Substitutions in a minibinder against UPF0225 protein SAMN02745181_3375

The starting design is a helical minibinder of 82 residues: NPRRRENSLIMYMQMNKLAELSEEEKREFVRRASRVKNPEVREFLRSVFKLSFREAVEAFKKLPEEDQEKVLDFIDEFLASR

Its target is UPF0225 protein SAMN02745181_3375: MEENEAPREEESQEENNQERVLRIRLRTECPCGSGKAYVDCCRDYHTGKRAPETAEQLMRSRYTAYFFRLADYLVGTQHPDTRPRGIREELEQTMPDMMWRSLKILSTSKGQKADNKGKVEFVATLHHEGKLLQHHEKSRFKKLKGKWKYLDAKG

Computed backbone of the complex, before any changes:
Amino acid sequence: MEENEAPREEESQEENNQERVLRIRLRTECPCGSGKAYVDCCRDYHTGKRAPETAEQLMRSRYTAYFFRLADYLVGTQHPDTRPRGIREELEQTMPDMMWRSLKILSTSKGQKADNKGKVEFVATLHHEGKLLQHHEKSRFKKLKGKWKYLDAKG
Amino acid sequence: NPRRRENSLIMYMQMNKLAELSEEEKREFVRRASRVKNPEVREFLRSVFKLSFREAVEAFKKLPEEDQEKVLDFIDEFLASR
């Protein structure tokens, strides 16, 4: 059944306003704390339009994936050598109970575009079970077939 | 459904901001939510601070898409008005 169409000019103005409101909501600062809007920061990594070029970019995109509960992204960006069996189900069971609040990058070692390995040290804060907690990690990263992957917290 | 996925991302951001409200701001939120005419939207908004983060997100995802958008609009307007 074909939908009724109002005059294009009137309906187009209303639709443009709704799109602007939605874009404004998504233009808020990316949860990773880069200072960029989500749509200009981590969204292209999450949608697969672009791959992170540095270990830090990957780390920020993975933090934001925890924030948004994007389990598939987290599984796909973890190096197969360190990916536990059942990790998707574990993430889906545990992530909903955590509310990540902030991320601060403390240092990086290598992990630039031309490197094949890198480390990123960070502190993230989260609410869990009514308490504000800090998670401190030195993360290792390694390229696999030209793409950065998360290894582990043994940095 | 792309629209519902986008609504969920927005809700995660809004829940983070709602968690920062003072107790006075939460009381005002509930007072204003009680004036909402749509019963499913009203019930969700009035209960959001009584639910765990997981429970609130799950309840939001079960709302019809139109109601999701009304919830998001209410929260944006509240946050912008304080």

All structures here are predicted, and the binding outcomes are computed from their interfaces rather than measured.

The binder lays helix 1 across the target. Its L9, Y12 and M13 gather around target F68, with Y12 also reaching R69 and M13 reaching P31. Binder N16 rests on target F67 and M99 and hydrogen-bonds to R101 and the W100 backbone. Binder A19 meets target M99, and E20 forms a salt bridge with R101. From helix 4, F53 covers target R69, M98 and M99, while R54 engages target P96, D97 and the Q93 backbone.

Each step modifies the best design so far, and its substitutions carry forward only if the prediction improves.

1. Problem: Binder A19 rests on target M99, while D76 has no lasting contact. How would you characterise the impact of A19G+D76L on the bound state? Solution: It is predicted to be greatly destabilised. No reliable pose emerges. Glycine may loosen helix 1 and leucine adds exposed hydrophobic surface to helix 5, but their effects cannot be separated.

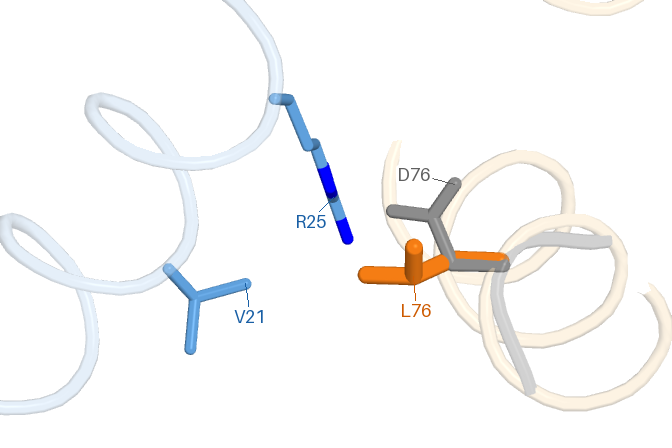
D76L laid onto the earlier pose, with the old side chain gray, the new one orange, and target V21 and R25 blue. Here and below, any dashes link polar atoms that lie close in one sampled model; the text goes by what most predictions agree on, which may be fewer bonds.

2. Problem: Binder E6 has no steady partner, and E20 pairs with target R101. Would E6L+E20D help or hurt the interaction? Solution: Hurt, and badly, by prediction. The binder cannot be placed with confidence. Aspartate keeps the charge but is shorter, so it may meet R101 less comfortably, though this pair isolates neither substitution.

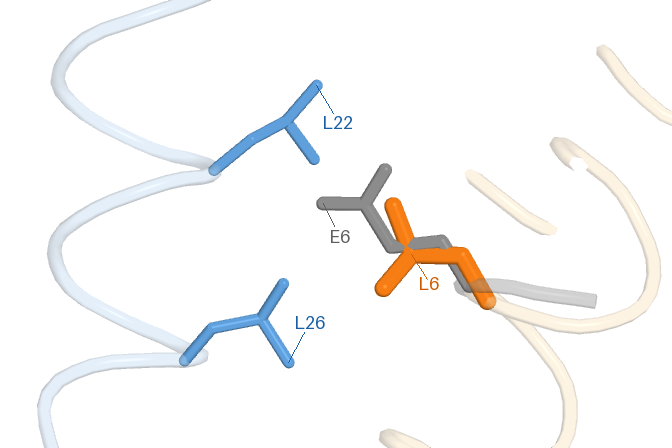
E6L laid onto the earlier pose, beside target L22 and L26.

3. Problem: Binder L9 lies against target F68, and R35 in helix 2 makes no regular contact. Should L9M+R35K be considered a downgrade? Solution: No, it is a predicted upgrade, and both substitutions carry forward. The pose shifts, and M9 reaches target Y38 as well as F68, while K35 stays unengaged. Methionine's long, flexible side chain plausibly suits these aromatic rings, although it is not tested alone.

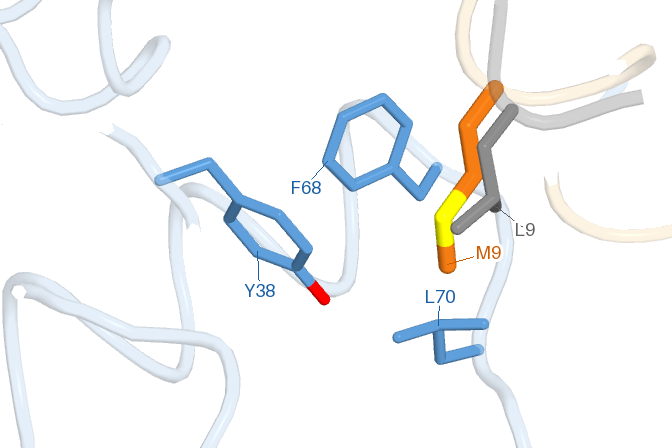
L9M with target Y38, F68 and L70.

4. Problem: Binder F53 now sits on target M99 and H127, and E6 remains free. Is E6R+F53P harmful or helpful? Solution: Harmful, according to the prediction. In a shifted pose, P53 only grazes target P96, and binder N16 leaves R101. Binder R6 gains target L26, and I10 and D73 gain R25, but these apparently cannot make up for losing an aromatic ring and placing proline in helix 4.

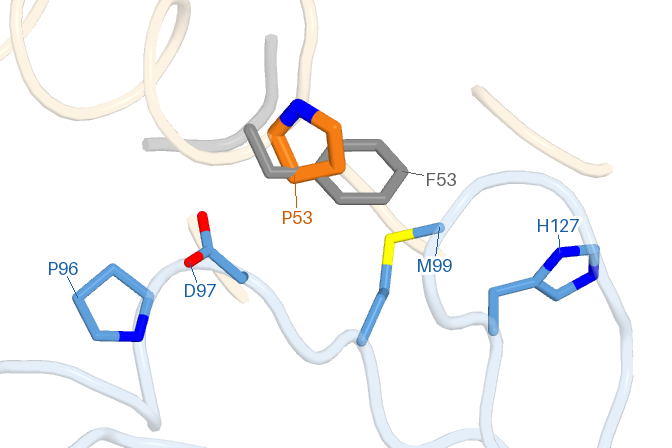
F53P with target P96, D97, M99 and H127.

5. Problem: Binder Y12 spans target F67, F68 and R69, and E20 pairs with R101. How does Y12H+E20D change affinity? Solution: It is predicted to lower it sharply. H12 keeps those neighbours and adds a hydrogen bond to R69, and D20 keeps the salt bridge, though binder N16 loses R101. Smaller side chains may fit less snugly, but the contacts hardly explain so large a drop.

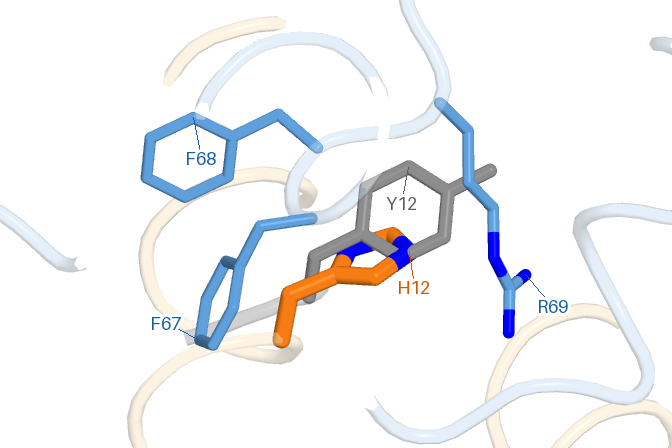
Y12H with target F67, F68 and R69.

6. Problem: Binder E20 bridges to target R101, and F53 covers M99 and H127. What does E20I+F53A do to the bound state? Solution: The modelled bound state is strongly destabilised. No dependable pose remains. Isoleucine cannot form a salt bridge and alanine cannot fill a ring's space, so helices 1 and 4 probably both lose a hold.

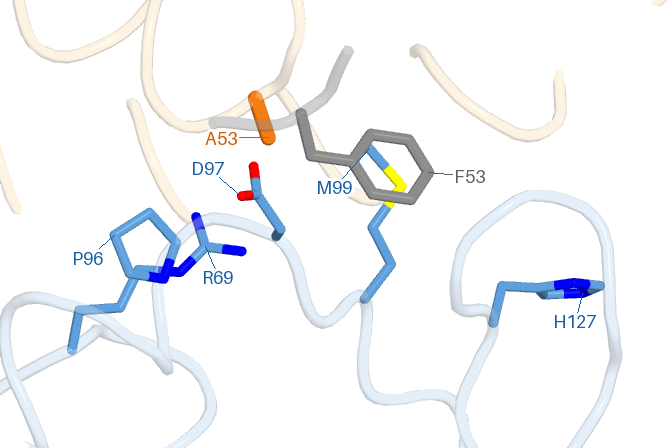
F53A with target R69, P96, D97, M99 and H127.

7. Problem: Binder A19 now only brushes target M99, while E20 pairs with R101. Would A19G+E20R help or hurt? Solution: Hurt, with a large predicted loss. G19 grazes R101, and R20 hydrogen-bonds to that residue's backbone but brings like charges together. Binder R54 also loses its bond to target Q93. Repulsion is a likely cause, perhaps compounded by glycine's poor fit in a helix.

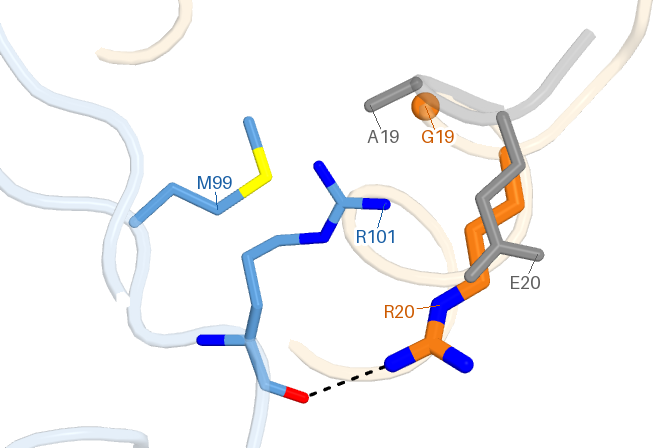
A19G+E20R with target M99 and R101.

8. Problem: Binder Y12 lies over target F67, F68 and R69, and E20 offsets the charge of R101. Is Y12Q+E20Q a downgrade from the best design so far? Solution: Yes, a steep predicted downgrade. The binder's placement becomes uncertain. Glutamine can form hydrogen bonds, but it offers neither the flat ring nor the negative charge that these sites seem to prefer.

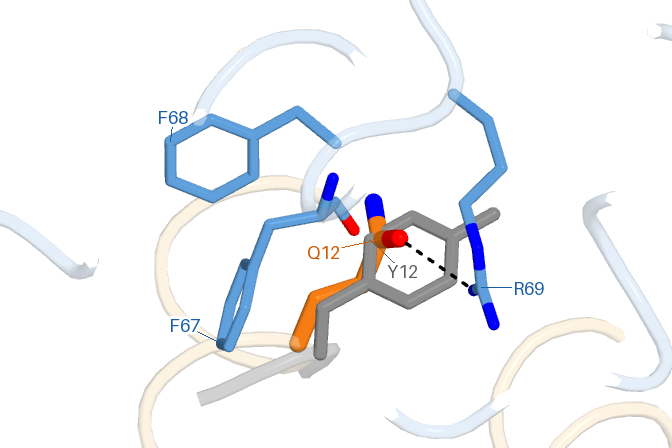
Y12Q with target F67, F68 and R69.

9. Problem: Binder I10 leans on target R23 and R27, and R3 has no stable contact. Is R3A+I10Q harmful or helpful? Solution: Harmful, as modelled. A3 stays free, and the pose moves so that binder Q10, L72 and D73 meet target R25. A polar glutamine may pack less well than isoleucine along the hydrocarbon stems of arginines, though R3A could contribute.

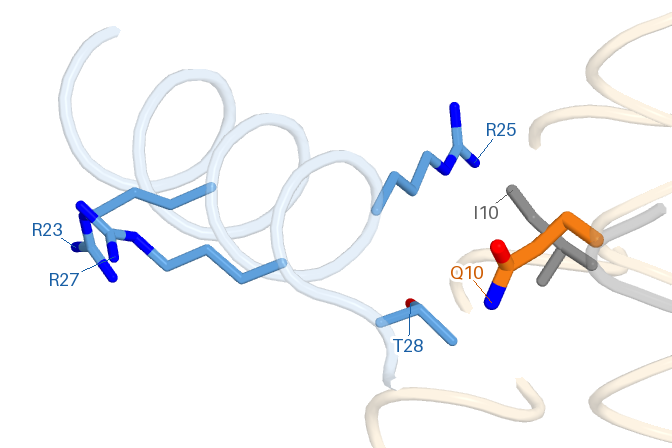
I10Q with target R23, R25, R27 and T28.

10. Problem: Neither binder E6 nor V48, in helix 3, touches the target consistently. How does E6L+V48I change affinity? Solution: It is expected to raise it, and both substitutions are kept. L6 settles on Q18, V21 and L22 of a target helix, while I48 has no steady target partner. As the pose shifts, binder I10 and M13 gain target L26, and K17 gains T28. Leucine probably extends the hydrophobic face of helix 1, which suggests that E20D was the liability in step 2.

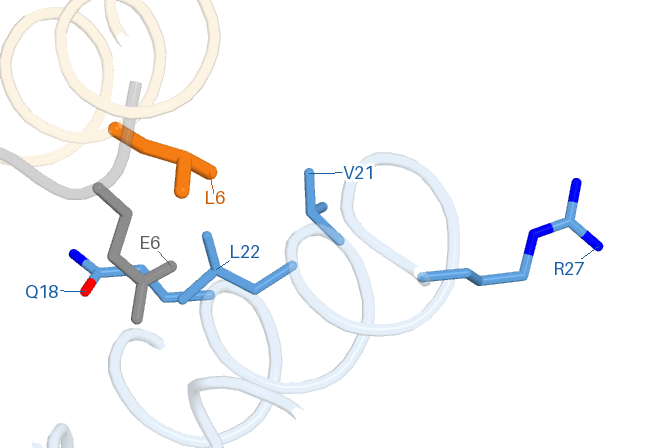
E6L with target Q18, V21, L22 and R27.

11. Problem: Binder N7 and R46 both lack lasting target contacts. How would you characterise the impact of N7L+R46Q on the bound state? Solution: It is destabilised in the prediction. Q46 stays free, and binder L7 and I10 gain target L22. However, binder L6 trades target Q18 and V21 for E19 and R23, and K17 loses T28. The added leucine may draw its neighbour out of a better seat.

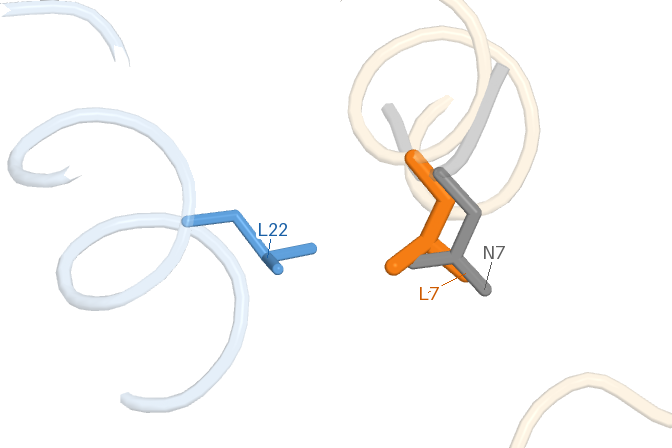
N7L with target L22.

12. Problem: Binder I10 now rests on target R25 and L26, and binder E69 in helix 5 is unengaged. Would I10V+E69R help or hurt? Solution: Hurt, by computation. V10 keeps the same partners, and the new arginine skims target Q18 and R25. Binder L6 loses target Q18 and V21, and K17 loses T28. Either valine's smaller bulk or positive charge near R25 could be responsible.

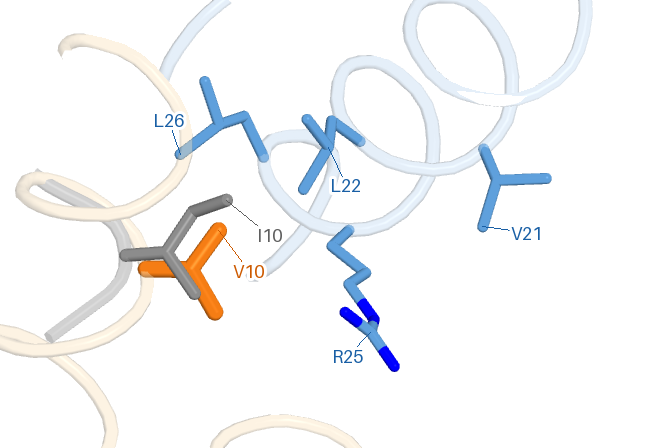
I10V with target V21, L22, R25 and L26.

13. Problem: Binder L6 contacts target Q18, V21 and L22, and M9 contacts Y38 and F68. Should L6E+M9Q count as a downgrade? Solution: Yes, a predicted downgrade. E6 merely brushes target L26, and Q9 keeps only F68. Binder I10 and M13 lose target L26, and M13 also loses P31. Polar side chains seem poorly matched to this largely hydrophobic stretch, in line with steps 3 and 10.

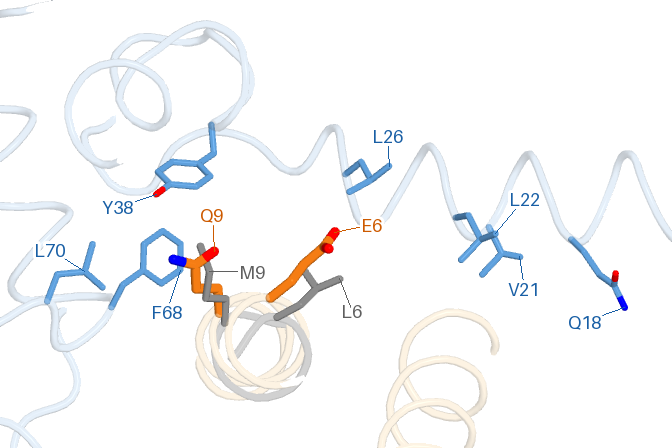
L6E+M9Q with target Q18, V21, L22, L26, Y38, F68 and L70.

14. Problem: Binder D73 forms a salt bridge with target R25, while binder E69 has no regular partner. Is E69R+D73A harmful or helpful? Solution: Very harmful, the prediction indicates. No trustworthy pose is found. Removing both acids and adding an arginine probably makes helix 5 a poor neighbour for the positive R25.

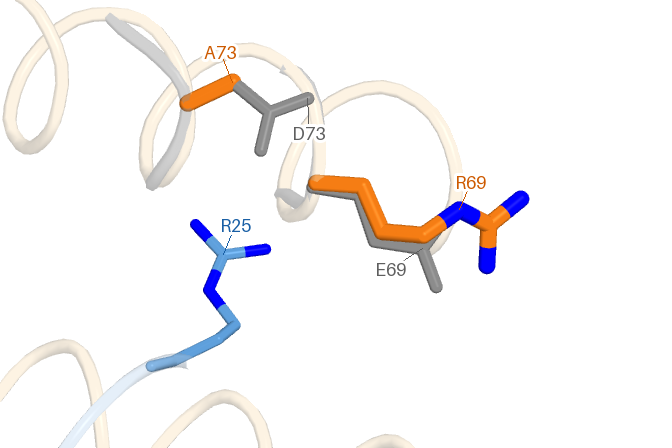
E69R+D73A laid onto the earlier pose, beside target R25.

15. Problem: Binder N7 and E69 make no persistent target contacts. How does N7L+E69R change affinity? Solution: It lowers the predicted affinity. L7 meets target L22, the new arginine grazes Q18, and binder P2 and R3 pick up target E19 and E15, respectively. As in steps 11 and 12, binder L6 leaves target Q18 and V21, and K17 leaves T28. Those lost contacts may be worth more than their replacements.

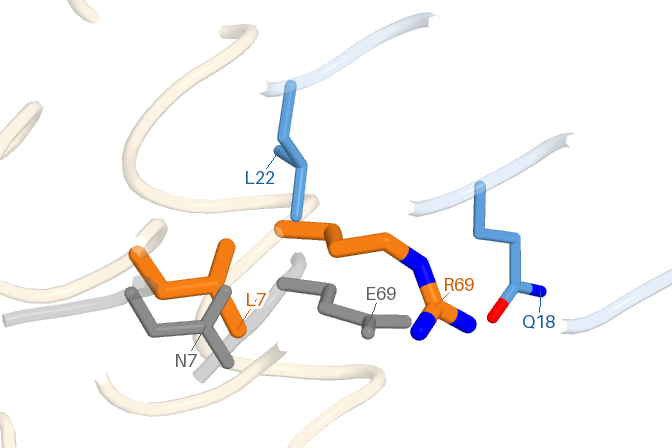
N7L+E69R with target Q18 and L22.

16. Problem: Binder E20 pairs with target R101, and R32 in helix 2 has no steady contact. What is the impact of E20D+R32L on the bound state? Solution: The computed bound state is greatly destabilised. D20 retains the salt bridge and L32 stays unengaged, but the pose shifts and binder L6 loses target Q18, V21 and L22. Reaching R101 with a shorter side chain may displace helix 1, although an effect of R32L cannot be excluded.

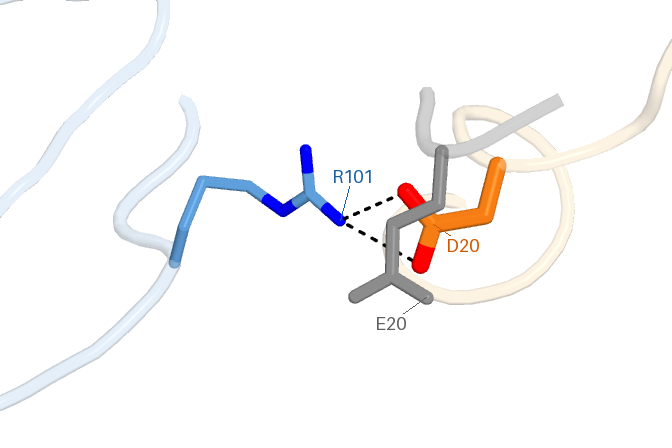
E20D with target R101.

17. Problem: Binder Y12 covers target F67, F68 and R69, and K17 touches T28. Would Y12E+K17F help or hurt the interaction? Solution: Hurt, severely, in the model. The complex has no reliable arrangement. Glutamate puts a charge against aromatic rings, a likely mismatch, and phenylalanine may be too bulky beside T28.

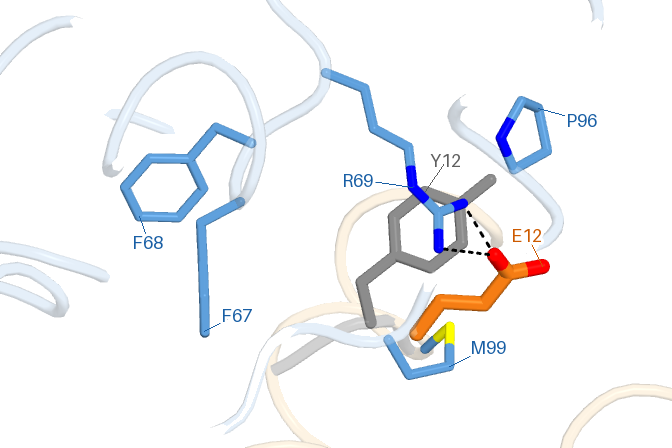
Y12E with target F67, F68, R69, P96 and M99.

18. Problem: Binder F53 lies on target M99 and H127, and the backbone of L72 hydrogen-bonds to target R25. Is F53I+L72K a downgrade? Solution: Yes, a large one by prediction. The pose is too uncertain to interpret. Branched isoleucine may be a poor stand-in for a flat ring, and lysine could repel R25 or disturb the binder's own packing.

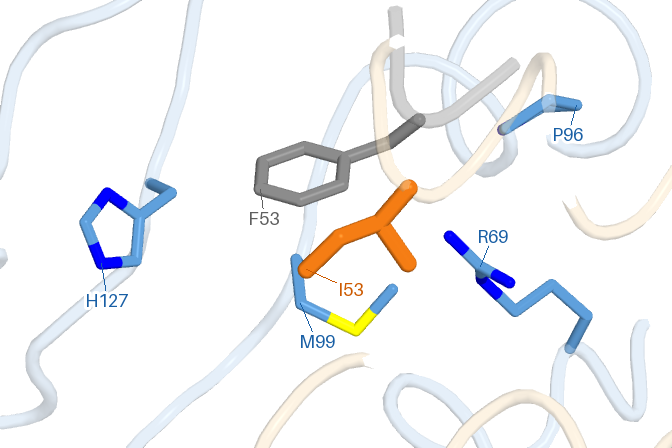
F53I laid onto the earlier pose, beside target R69, P96, M99 and H127.

The best design overall comes from step 10 and carries E6L+L9M+R35K+V48I: NPRRRLNSMIMYMQMNKLAELSEEEKREFVRRASKVKNPEVREFLRSIFKLSFREAVEAFKKLPEEDQEKVLDFIDEFLASR

It is predicted to bind far better than the starting design, and its interface is modelled with confidence.

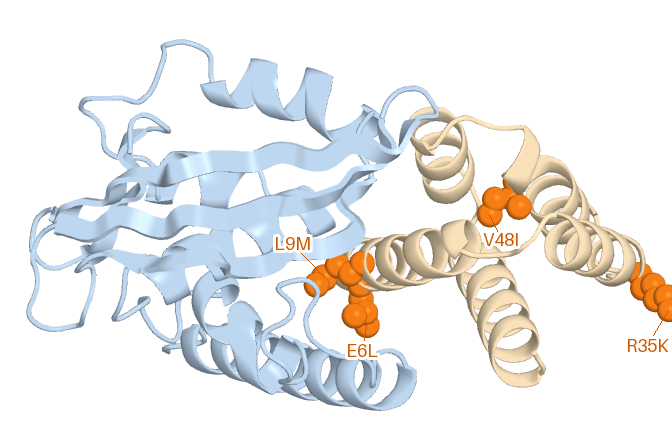
The whole final complex, with the target pale blue, the binder pale orange, and the side chains that differ from the start as orange spheres.

The predictions favor a long hydrophobic face on binder helix 1. Leucine at 6 meets target Q18, V21 and L22, methionine at 9 meets Y38 and F68, and isoleucine at 10 meets R25 and L26. Tyrosine at 12 and methionine at 13 cover the patch around target F67 and F68. Further along, binder N16 hydrogen-bonds to the target W100 backbone, and position 20 appears to need both the charge and the length of glutamate to pair with target R101.

On helix 4, they favor phenylalanine at 53 against target M99 and H127. Binder R54, which is never varied, holds target Q93, P96 and D97. On helix 5, they favor an acidic surface, with binder D73 and D76 pairing with target R25. R35K and V48I make no steady target contact, and their own value is unknown.

The predictions disfavor polar residues at binder positions 6, 9 and 10, replacements for Y12, E20 or F53, glycine at 19, and positive charge facing target R25, although each lesson rests on paired substitutions. They also disfavor added hydrophobic bulk where, as with leucine at 7, it seems to unseat existing contacts.